Mutations at the interface of an antibody Fv with a cysteine-rich CPCC domain protein

A strand phenylalanine, in a site otherwise marked by a tyrosine and several acidic residues, was the most distinctive feature of the target, a cysteine-rich CPCC domain-containing protein from Bacillota. All structures and binding outcomes here were computed, with no measurements behind them.

Target sequence: MKYTCPCCGYRTLGEEPPRTYDICEICFWEDDGIQFSDPDCIGGANIPSLRQAQKNFIVFGACEERCIEFVRKPNEKDEKDPNWKRIDFQVLK

Starting Fv: VH: QVQLVESGGGVVQPGRSLRLSCAASGFTGLPREMHWVRQAPGKGLEWVAVIDILEGKTYSVDSVKGRFTISRDNSKNTLFLQMNSLRAEDTAVYYCAKARRGRGGSSSLPVWGQGTTVTVSS VL: QSVLTQPPSVSAAPGQKVTISCSGSSSNIGSYGVSWYQQLPGTAPKLLIYDNSYRPSGIPDRFSGSKSGTSTTLGITGLQTGDEADYYCGTYDSSGDYMVFGGGTKLTVL

Computed backbone of the complex, before any changes:
Amino acid sequence: MKYTCPCCGYRTLGEEPPRTYDICEICFWEDDGIQFSDPDCIGGANIPSLRQAQKNFIVFGACEERCIEFVRKPNEKDEKDPNWKRIDFQVLK
Amino acid sequence: QVQLVESGGGVVQPGRSLRLSCAASGFTGLPREMHWVRQAPGKGLEWVAVIDILEGKTYSVDSVKGRFTISRDNSKNTLFLQMNSLRAEDTAVYYCAKARRGRGGSSSLPVWGQGTTVTVSS
Amino acid sequence: QSVLTQPPSVSAAPGQKVTISCSGSSSNIGSYGVSWYQQLPGTAPKLLIYDNSYRPSGIPDRFSGSKSGTSTTLGITGLQTGDEADYYCGTYDSSGDYMVFGGGTKLTVL
Repeated sequence: MKYTCPCCGYRTLGEEPPRTYDICEICFWEDDGIQFSDPDCIGGANIPSLRQAQKNFIVFGACEERCIEFVRKPNEKDEKDPNWKRIDFQVLK
Repeated sequence: QVQLVESGGGVVQPGRSLRLSCAASGFTGLPREMHWVRQAPGKGLEWVAVIDILEGKTYSVDSVKGRFTISRDNSKNTLFLQMNSLRAEDTAVYYCAKARRGRGGSSSLPVWGQGTTVTVSS
Repeated sequence: QSVLTQPPSVSAAPGQKVTISCSGSSSNIGSYGVSWYQQLPGTAPKLLIYDNSYRPSGIPDRFSGSKSGTSTTLGITGLQTGDEADYYCGTYDSSGDYMVFGGGTKLTVL
């Protein structure tokens, strides 16, 4: 059973977040309990915050630019969690 | 269930070489920062070396500089410690560990292997 | 010889509380997050505390960490016989080593 990556929404993690220390193979986000609980926390296991990492994934397919060579693109066998939503999903008014 | 398993320990004579391996499993992506830590019989923990794939850099404790080399094979998710010119004081249990980088830059080690024993004696 | 100084041993009875101290300098504890490790006899170390005071999943809240200046403290309440182990503090040290550990403290539960 695979669990939802908080950064990209794909079910890639081997244990349920938070604090698993697993790394998503699609976006390279490392599951950090502090950054999971505070999505604006910069400089945990990941340099960008979770909010910024989600934006980065949309732009260039990884949680941060340095990680691009270590990730893979999602494919037809990957399951995206239908209940997952990007933090900035709510449109600014 | 992320896991680390060390291998390659053994009994060797001083001046010889040994290569330790650490197989990482259960990680869906590649661990960024990995360490070797050793523990001499009846003694405390001593940090030995670190590799960080994003920075492309390695560091080691002064007592092993020039003799030990940390490296990894990302295709097999395997960490290595090449130990040359071994000395009696290198006798220890060697652990590999996956780091979590903390705020302010200090790492903690949430995942450890079981260790592999290196004995350097005549 | 250890950059980080811990008492060599502490003891207390089951159900009581102990603290284990770890003293360093501005180049390590004073500047960087501290982690604490438990090592049960014959086993690998296990992370108890990271970033001074946070617990990994699966670590009970009777383990606690704090830092003041260049010193850090591990607290253990409700002591159990299974807590008998060696305990190590660890952190980065900008003056020399990427990571340093304290000399270790043996906890005996009497």

Binder residues carry H: or L: for the heavy or light chain, target residues have no prefix, and numbering is sequential along each chain. In the starting design, the first baseline, CDR-H1 lay against D22, I23 and F28. CDR-H2 reached F28 and the helical residues R66, C67 and F70, CDR-H3 met Y21, E30, D32 and A45, and the light chain covered I34.

There was reason to expect stronger binding from H:L30P, H:R32K and H:R100H together. The arginine at H:32 had sat near the like-charged R66, whereas lysine formed a salt bridge with E30, lay against F28 and hydrogen-bonded to N46 and the A45 backbone. Proline kept the F28 contact, and histidine exchanged a salt bridge to D32 for a hydrogen bond. Better charge placement plausibly helped, although no mutation was isolated. All three entered the baseline.

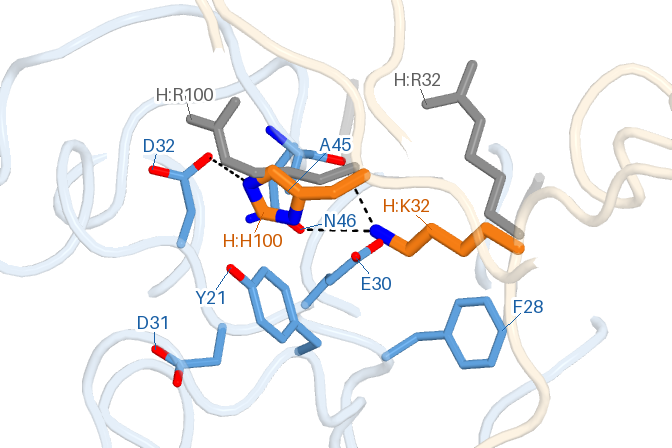
H:R100H and H:R32K near Y21, F28, E30, D32, A45 and N46, with old side chains in gray, new ones in orange and target residues in blue. Only one of the repeated predictions is pictured each time, with dashes for its possible hydrogen bonds; only those that persist from model to model count as bonds in the text.

Taken as a whole, the H:T28Y, H:L54I, H:E55R mutant was predicted to bind far less tightly than the baseline. Tyrosine turned toward K2, L13 and G14, giving up the threonine's side-chain hydrogen bonds to D22 and the I23 backbone. Isoleucine missed C67, H:R55 only grazed R66, and H:K32 lost its salt bridge.

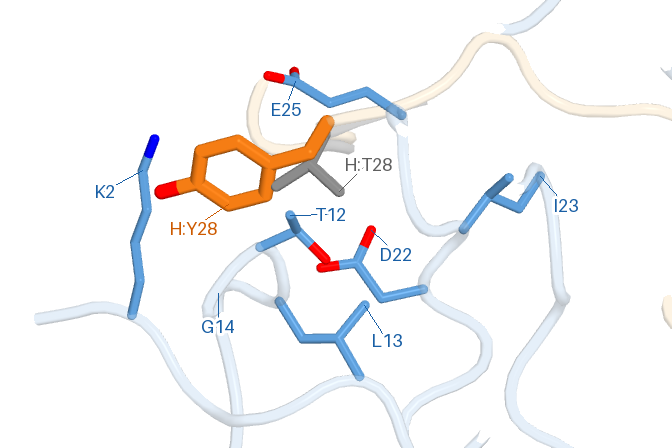
H:T28Y with K2, L13, G14, D22 and I23.

With H:K32S, H:L54I, H:A99V and H:R103Y, the binder was expected to bind far less avidly. No reliable pose emerged, so the new contacts were unknown. Serine was probably too short to replace the lysine's bonds to E30, A45 and N46, and the arginine that had lain along C41 to G43 was also gone.

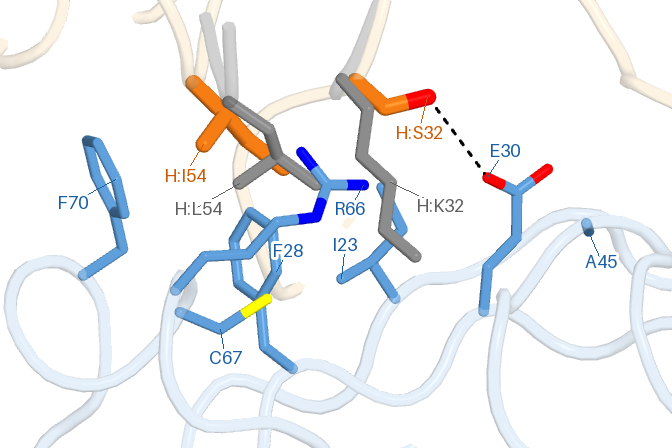
H:L54I and H:K32S with F28, E30, A45, R66 and F70.

The binder carrying H:G29L, H:K32R, H:H100Q and H:R103S underperformed the baseline in predicted binding. Leucine reached I23, E25 and F28 but lacked the glycine's backbone hydrogen bond to I23. Arginine kept the E30 salt bridge while bringing positive charge back toward R66. Glutamine bonded to E30 and the D31 backbone instead of D32, and serine bonded to the G43 backbone without reaching C41.

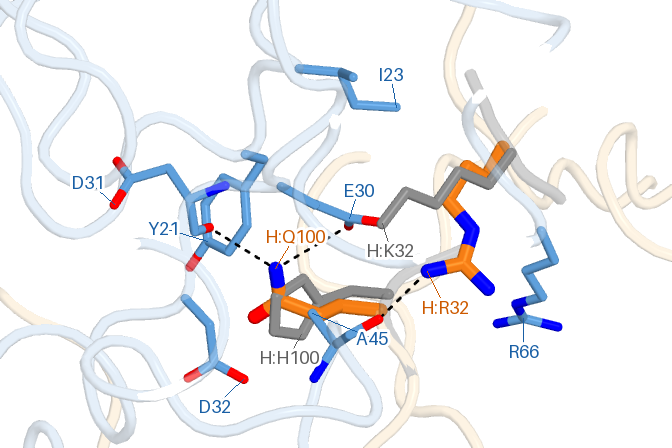
H:K32R and H:H100Q with Y21, E30, D31, D32 and R66.

The models gave reason to expect much weaker binding from H:L54I, H:E55R and H:H100R. Arginine at H:100 restored the salt bridge to D32, but H:K32 lost its bonds to E30 and A45, suggesting that the two positions influenced each other. Isoleucine gave up C67 while gaining a backbone hydrogen bond to R66, and H:R55 remained peripheral.

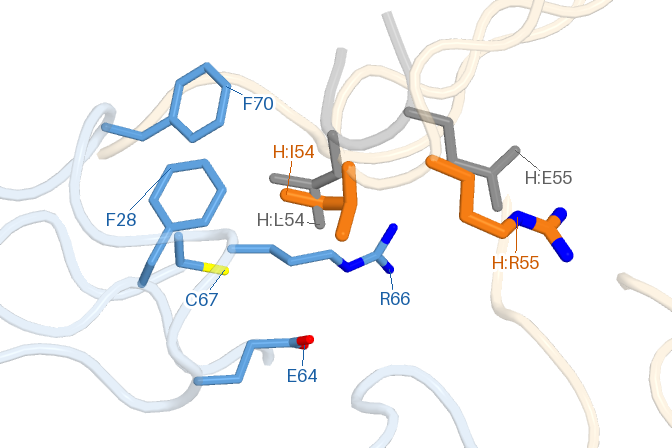
H:L54I and H:E55R with F28, E64, R66, C67 and F70.

The mutant combining H:T28N, H:I53Y and L:S57D was predicted to bind much less tightly than the baseline. It could not be placed on the target with confidence. The replaced residues had supplied hydrogen bonds to D22 and I23, nonpolar contact with F28 and F70, and contact with R19, respectively, and any of these might have suffered.

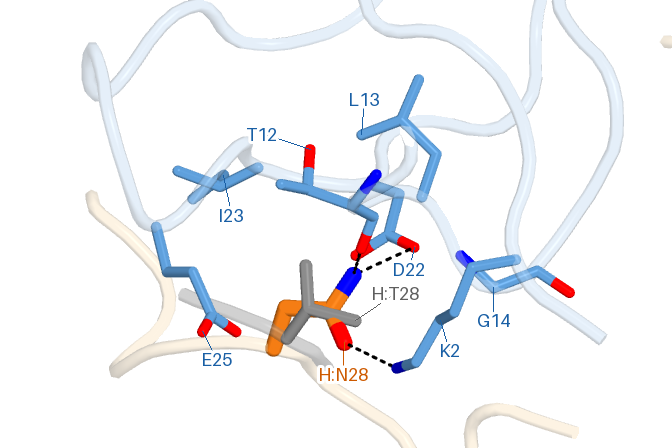
H:T28N with T12, D22, I23 and E25.

With H:F27E, H:K32V and H:I53N, modelled binding fell sharply. The pose was again uncertain. On chemical grounds, valine could not reproduce the lysine's polar bonds, asparagine was a poor substitute for isoleucine against F28 and F70, and glutamate may have brought negative charge near D22.

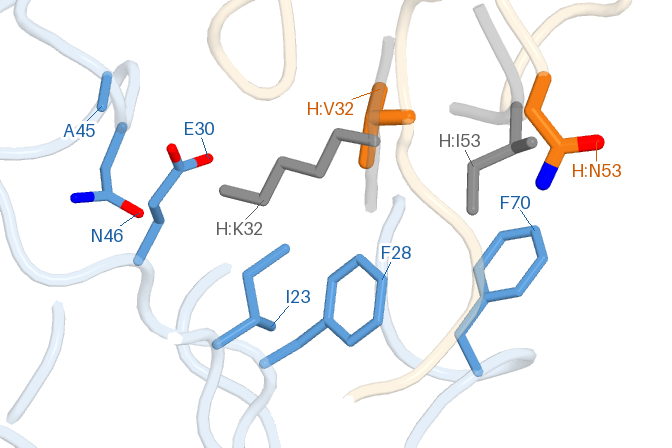
H:K32V and H:I53N with F28, E30, N46 and F70.

Much weaker binding was to be expected from H:T28I and H:E55R. Isoleucine touched T12, L13, G14, D22 and E25, but had no hydroxyl to make the threonine's side-chain hydrogen bonds. Arginine replaced a glutamate that had only brushed R66 and placed a like charge beside it. The wider contact apparently did not offset these costs.

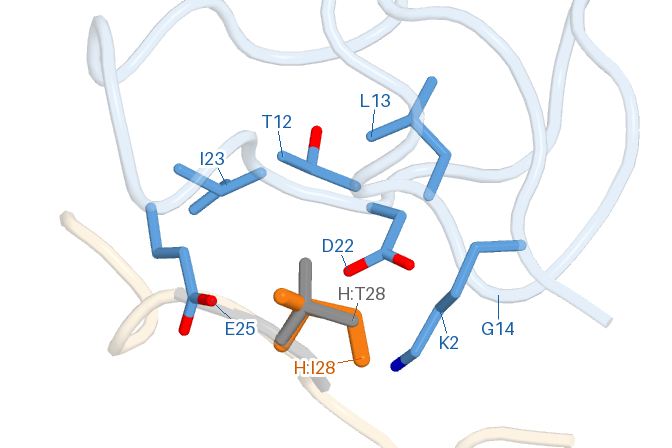
H:T28I with T12, L13, G14, D22, I23 and E25.

Taken together, H:G102R, H:P110L, L:Y54H and L:S57D gave a mutant predicted to bind far less tightly than the baseline. Aspartate gained a salt bridge to R19, but histidine lost the tyrosine's hold on I34, and H:K32 lost its bonds to E30 and A45. Leucine met Y21 as proline had, while the new arginine scarcely engaged G43 and G44.

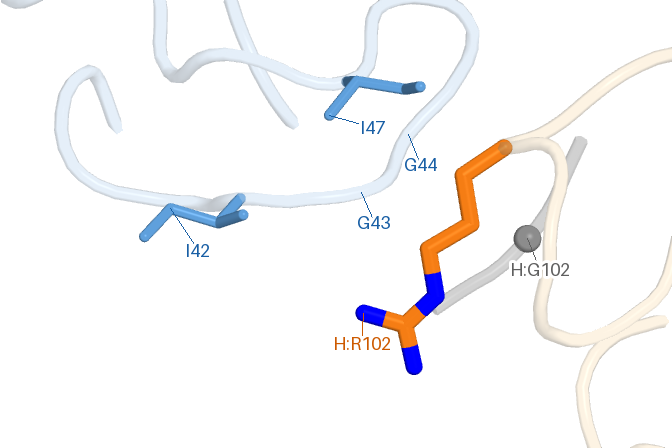
H:G102R with I42, G43, G44 and I47, the old binder being laid onto the new pose.

With H:G29M, H:K32H, H:H100W and H:G102A, the binder was expected to hold the target much more weakly. No dependable pose was available to explain this. Two flexible glycines had been removed, along with the lysine paired with E30 and the histidine bonded to D32.

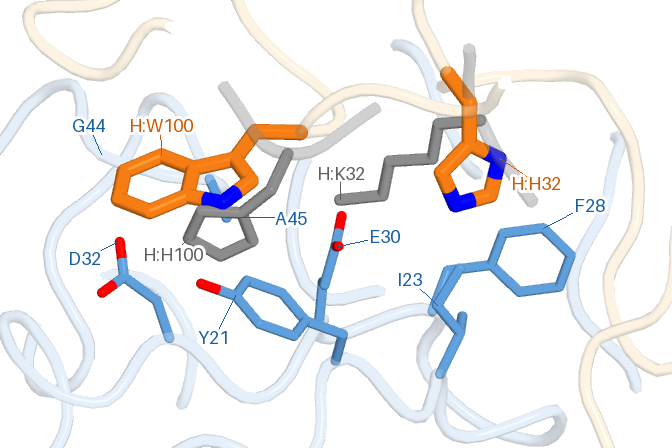
H:H100W and H:K32H with Y21, F28, E30, D32 and A45.

The binder carrying H:L54I, H:E55R, H:R103N and H:P110Q outperformed the baseline in predicted binding. Glutamine kept the proline's contact with Y21 and added a hydrogen bond to the T20 backbone. Asparagine left C41 and I42 to touch I34 and bond to the G43 backbone. H:R55 now rested on I47, although H:I54 missed C67 and H:H100 lost its bond to D32. Because the same CDR-H2 pair had appeared in two much poorer mutants, the CDR-H3 amides, or the combination, probably made the difference. All four mutations were carried forward.

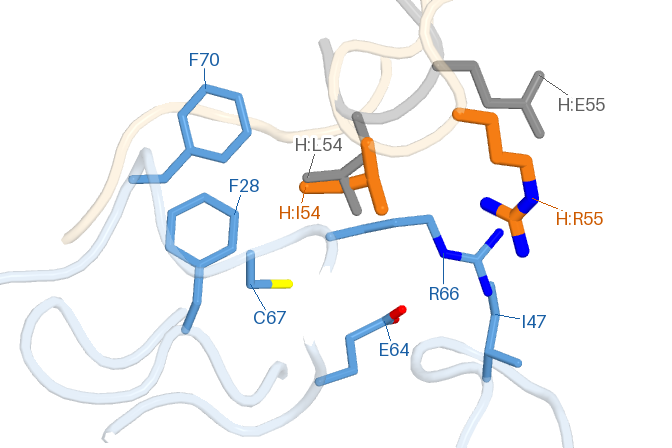
H:L54I and H:E55R with F28, I47, R66, C67 and F70.

There was reason to expect that H:G29L, H:P30L, H:I54L and H:H100R weakened binding. The reversions at H:54 and H:100 recovered the C67 contact and the D32 salt bridge. However, H:L29 traded the backbone bond to I23 for contact with E25 and F28, H:L30 came away from F28, and H:Q110 lost its bond to T20.

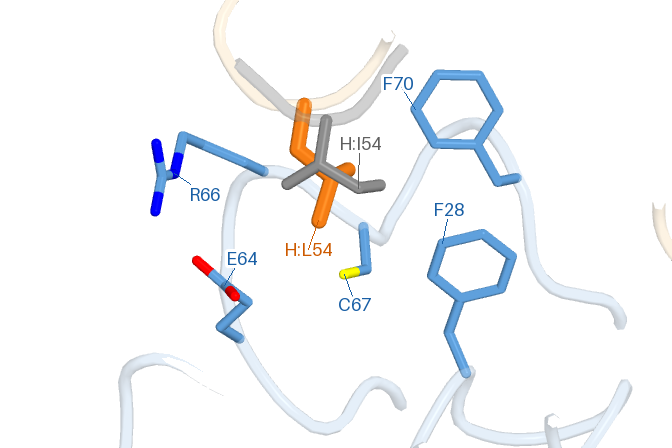
H:I54L with F28, R66, C67 and F70.

As a set, H:T28V, H:I53Y, H:H100V and H:Q110V were predicted to leave binding far looser than in the baseline. The valines kept contact with I23 or Y21, but could not make the side-chain hydrogen bonds that threonine and glutamine had formed with the I23 and T20 backbones. Tyrosine met F70 as isoleucine had, while H:K32 lost its salt bridge and H:I54 left F28.

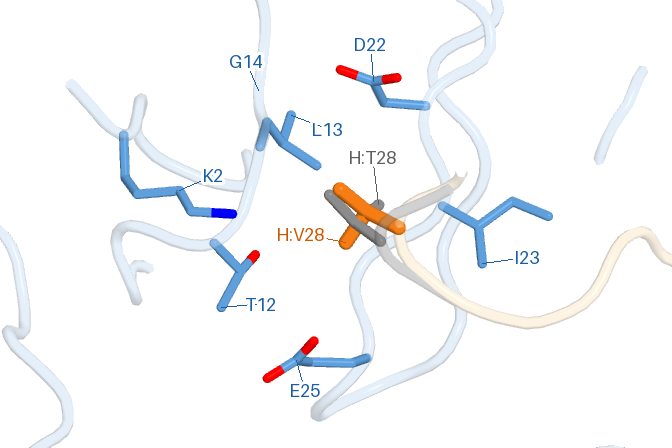
H:T28V with L13, D22, I23 and E25.

With H:T28Y and H:G29F, the binder was predicted to bind more avidly. Both positions gave up their hydrogen bonds to I23. Tyrosine instead lay against E25 and F28 and bonded to the F70 backbone, H:P30 moved from F28 to F70, and H:I53 regained F28. These gains apparently outweighed the loss of the H:K32 salt bridge as well. Phenylalanine made no lasting target contact, but it may have reshaped the loop, since tyrosine had pointed elsewhere in the earlier mutant that retained H:G29. Both mutations joined the baseline.

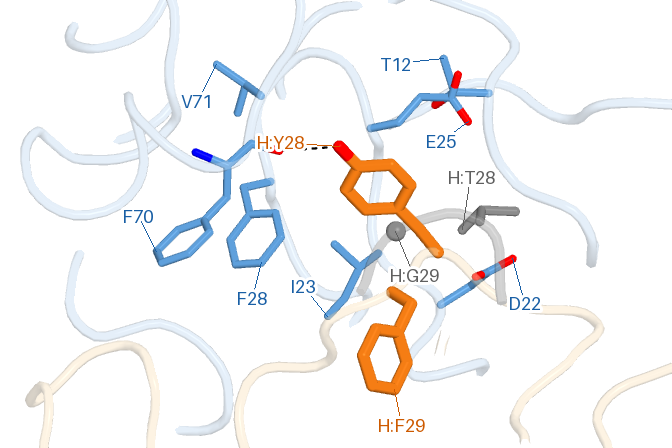
H:T28Y and H:G29F with I23, E25, F28, F70 and V71.

The mutant bearing H:P30L and H:K32R fell far short of the baseline in computed binding. Leucine touched F28 as well as F70, and arginine kept the bonds to A45 and N46 but left F28. H:Y28 and H:I53 also lost F28, and the tyrosine's bond to F70 broke, suggesting that the larger side chains disturbed the fit around the two target rings.

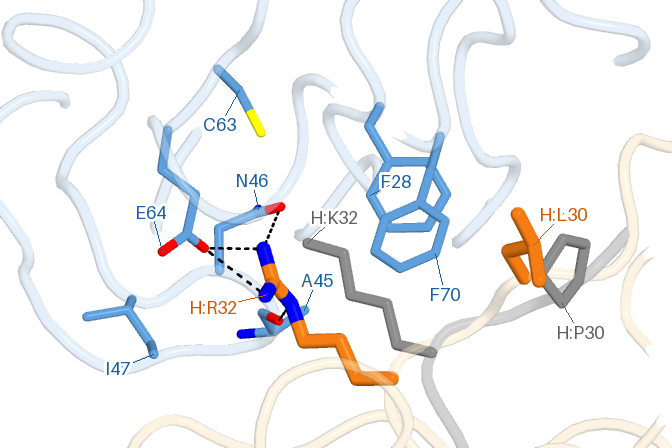
H:K32R and H:P30L with F28, A45, N46 and F70.

There were grounds to expect much weaker binding from H:Y28T and H:P30L. Threonine bonded to E25 but reached neither F28 nor F70, and leucine lost the proline's contact with F70. The salt bridge from H:K32 to E30 returned, evidently without making up for the lost aromatic contacts.

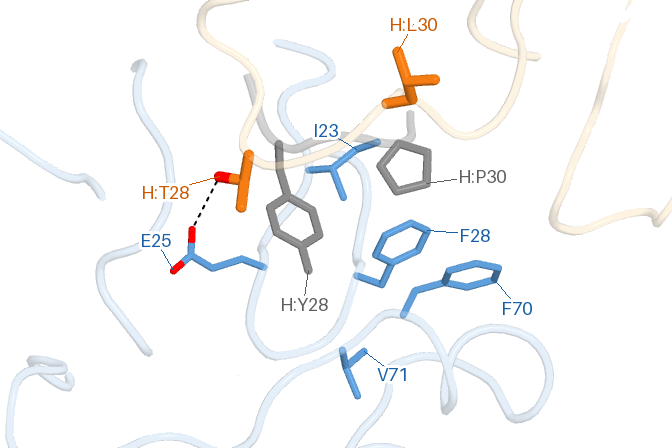
H:Y28T and H:P30L with E25, F28 and F70.

Considered as a whole, the H:I53V, H:G102A, L:Y54F mutant was predicted to bind less tightly than the baseline. The shorter valine kept F70 but lost F28, while phenylalanine preserved the I34 contact. Alanine only skimmed G43 and G44, yet H:K32 and H:N103 lost their bonds to the A45 and G43 backbones, possibly because CDR-H3 shifted without its glycine. H:R55 also approached the like-charged R66.

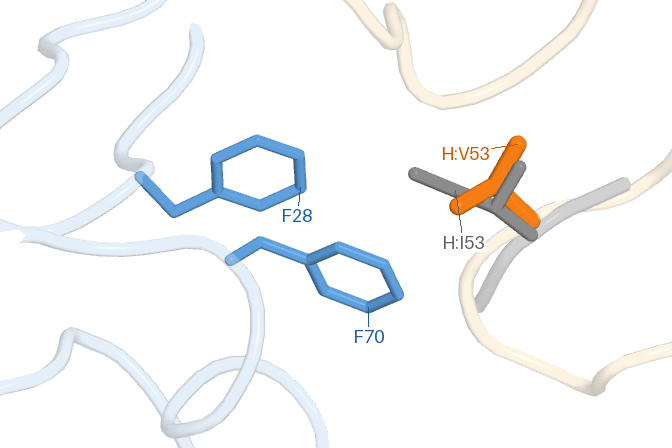
H:I53V with F28 and F70.

With H:P31V, H:H100L, H:G102Q and H:Q110Y, the binder was expected to bind far less avidly. Its position on the target was too uncertain to assign a cause. The proline and glycine had made only marginal contacts, whereas the histidine and glutamine had both met Y21, with the glutamine also bonding to T20.

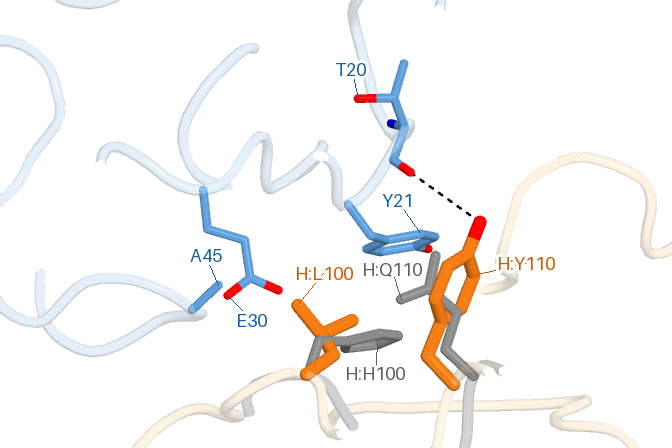
H:H100L and H:Q110Y with T20, Y21, E30 and A45.

The best design was therefore the baseline established by H:T28Y and H:G29F, which also carried H:L30P, H:R32K, H:L54I, H:E55R, H:R100H, H:R103N and H:P110Q. It was predicted to bind far better than the starting Fv, and its interface was modelled with confidence.

Final Fv: VH: QVQLVESGGGVVQPGRSLRLSCAASGFYFPPKEMHWVRQAPGKGLEWVAVIDIIRGKTYSVDSVKGRFTISRDNSKNTLFLQMNSLRAEDTAVYYCAKAHRGNGGSSSLQVWGQGTTVTVSS VL: QSVLTQPPSVSAAPGQKVTISCSGSSSNIGSYGVSWYQQLPGTAPKLLIYDNSYRPSGIPDRFSGSKSGTSTTLGITGLQTGDEADYYCGTYDSSGDYMVFGGGTKLTVL

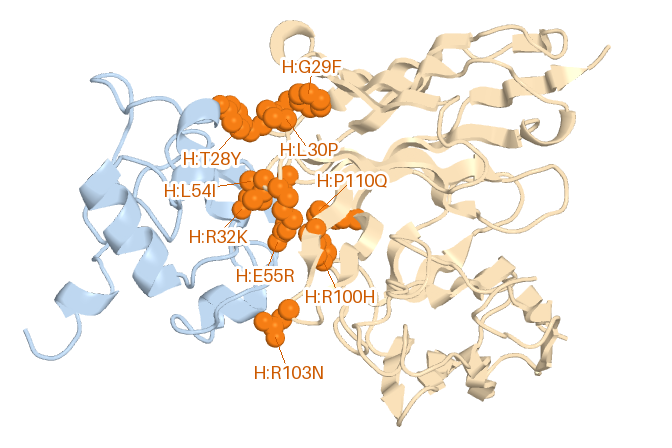
The whole final complex, with the target in pale blue, the binder in pale orange and side chains that differ from the start as orange spheres.

Overall, the predictions favored close nonpolar packing around F28 and F70, supplied by tyrosine at H:28 (with phenylalanine beside it at H:29), proline at H:30 and isoleucine at H:53. They also favored polar side chains that bonded to the target's backbone: lysine at H:32 to A45, asparagine at H:103 to G43 and glutamine at H:110 to T20. H:H100, H:K98 and L:Y50 engaged Y21, the H:R101 backbone paired with A45, H:I54 lay against R66, and L:Y54 covered I34.

Salt bridges to the acidic residues were an unreliable guide, since mutants that restored them to D32 or E30 could still rank lower. Every mutant held several mutations, so individual effects remained inferences. Within that limit, the predictions argued against leucine at H:30, arginine or uncharged residues at H:32, replacing H:I53, H:H100 or H:G102, and leaving a positive charge close to R66.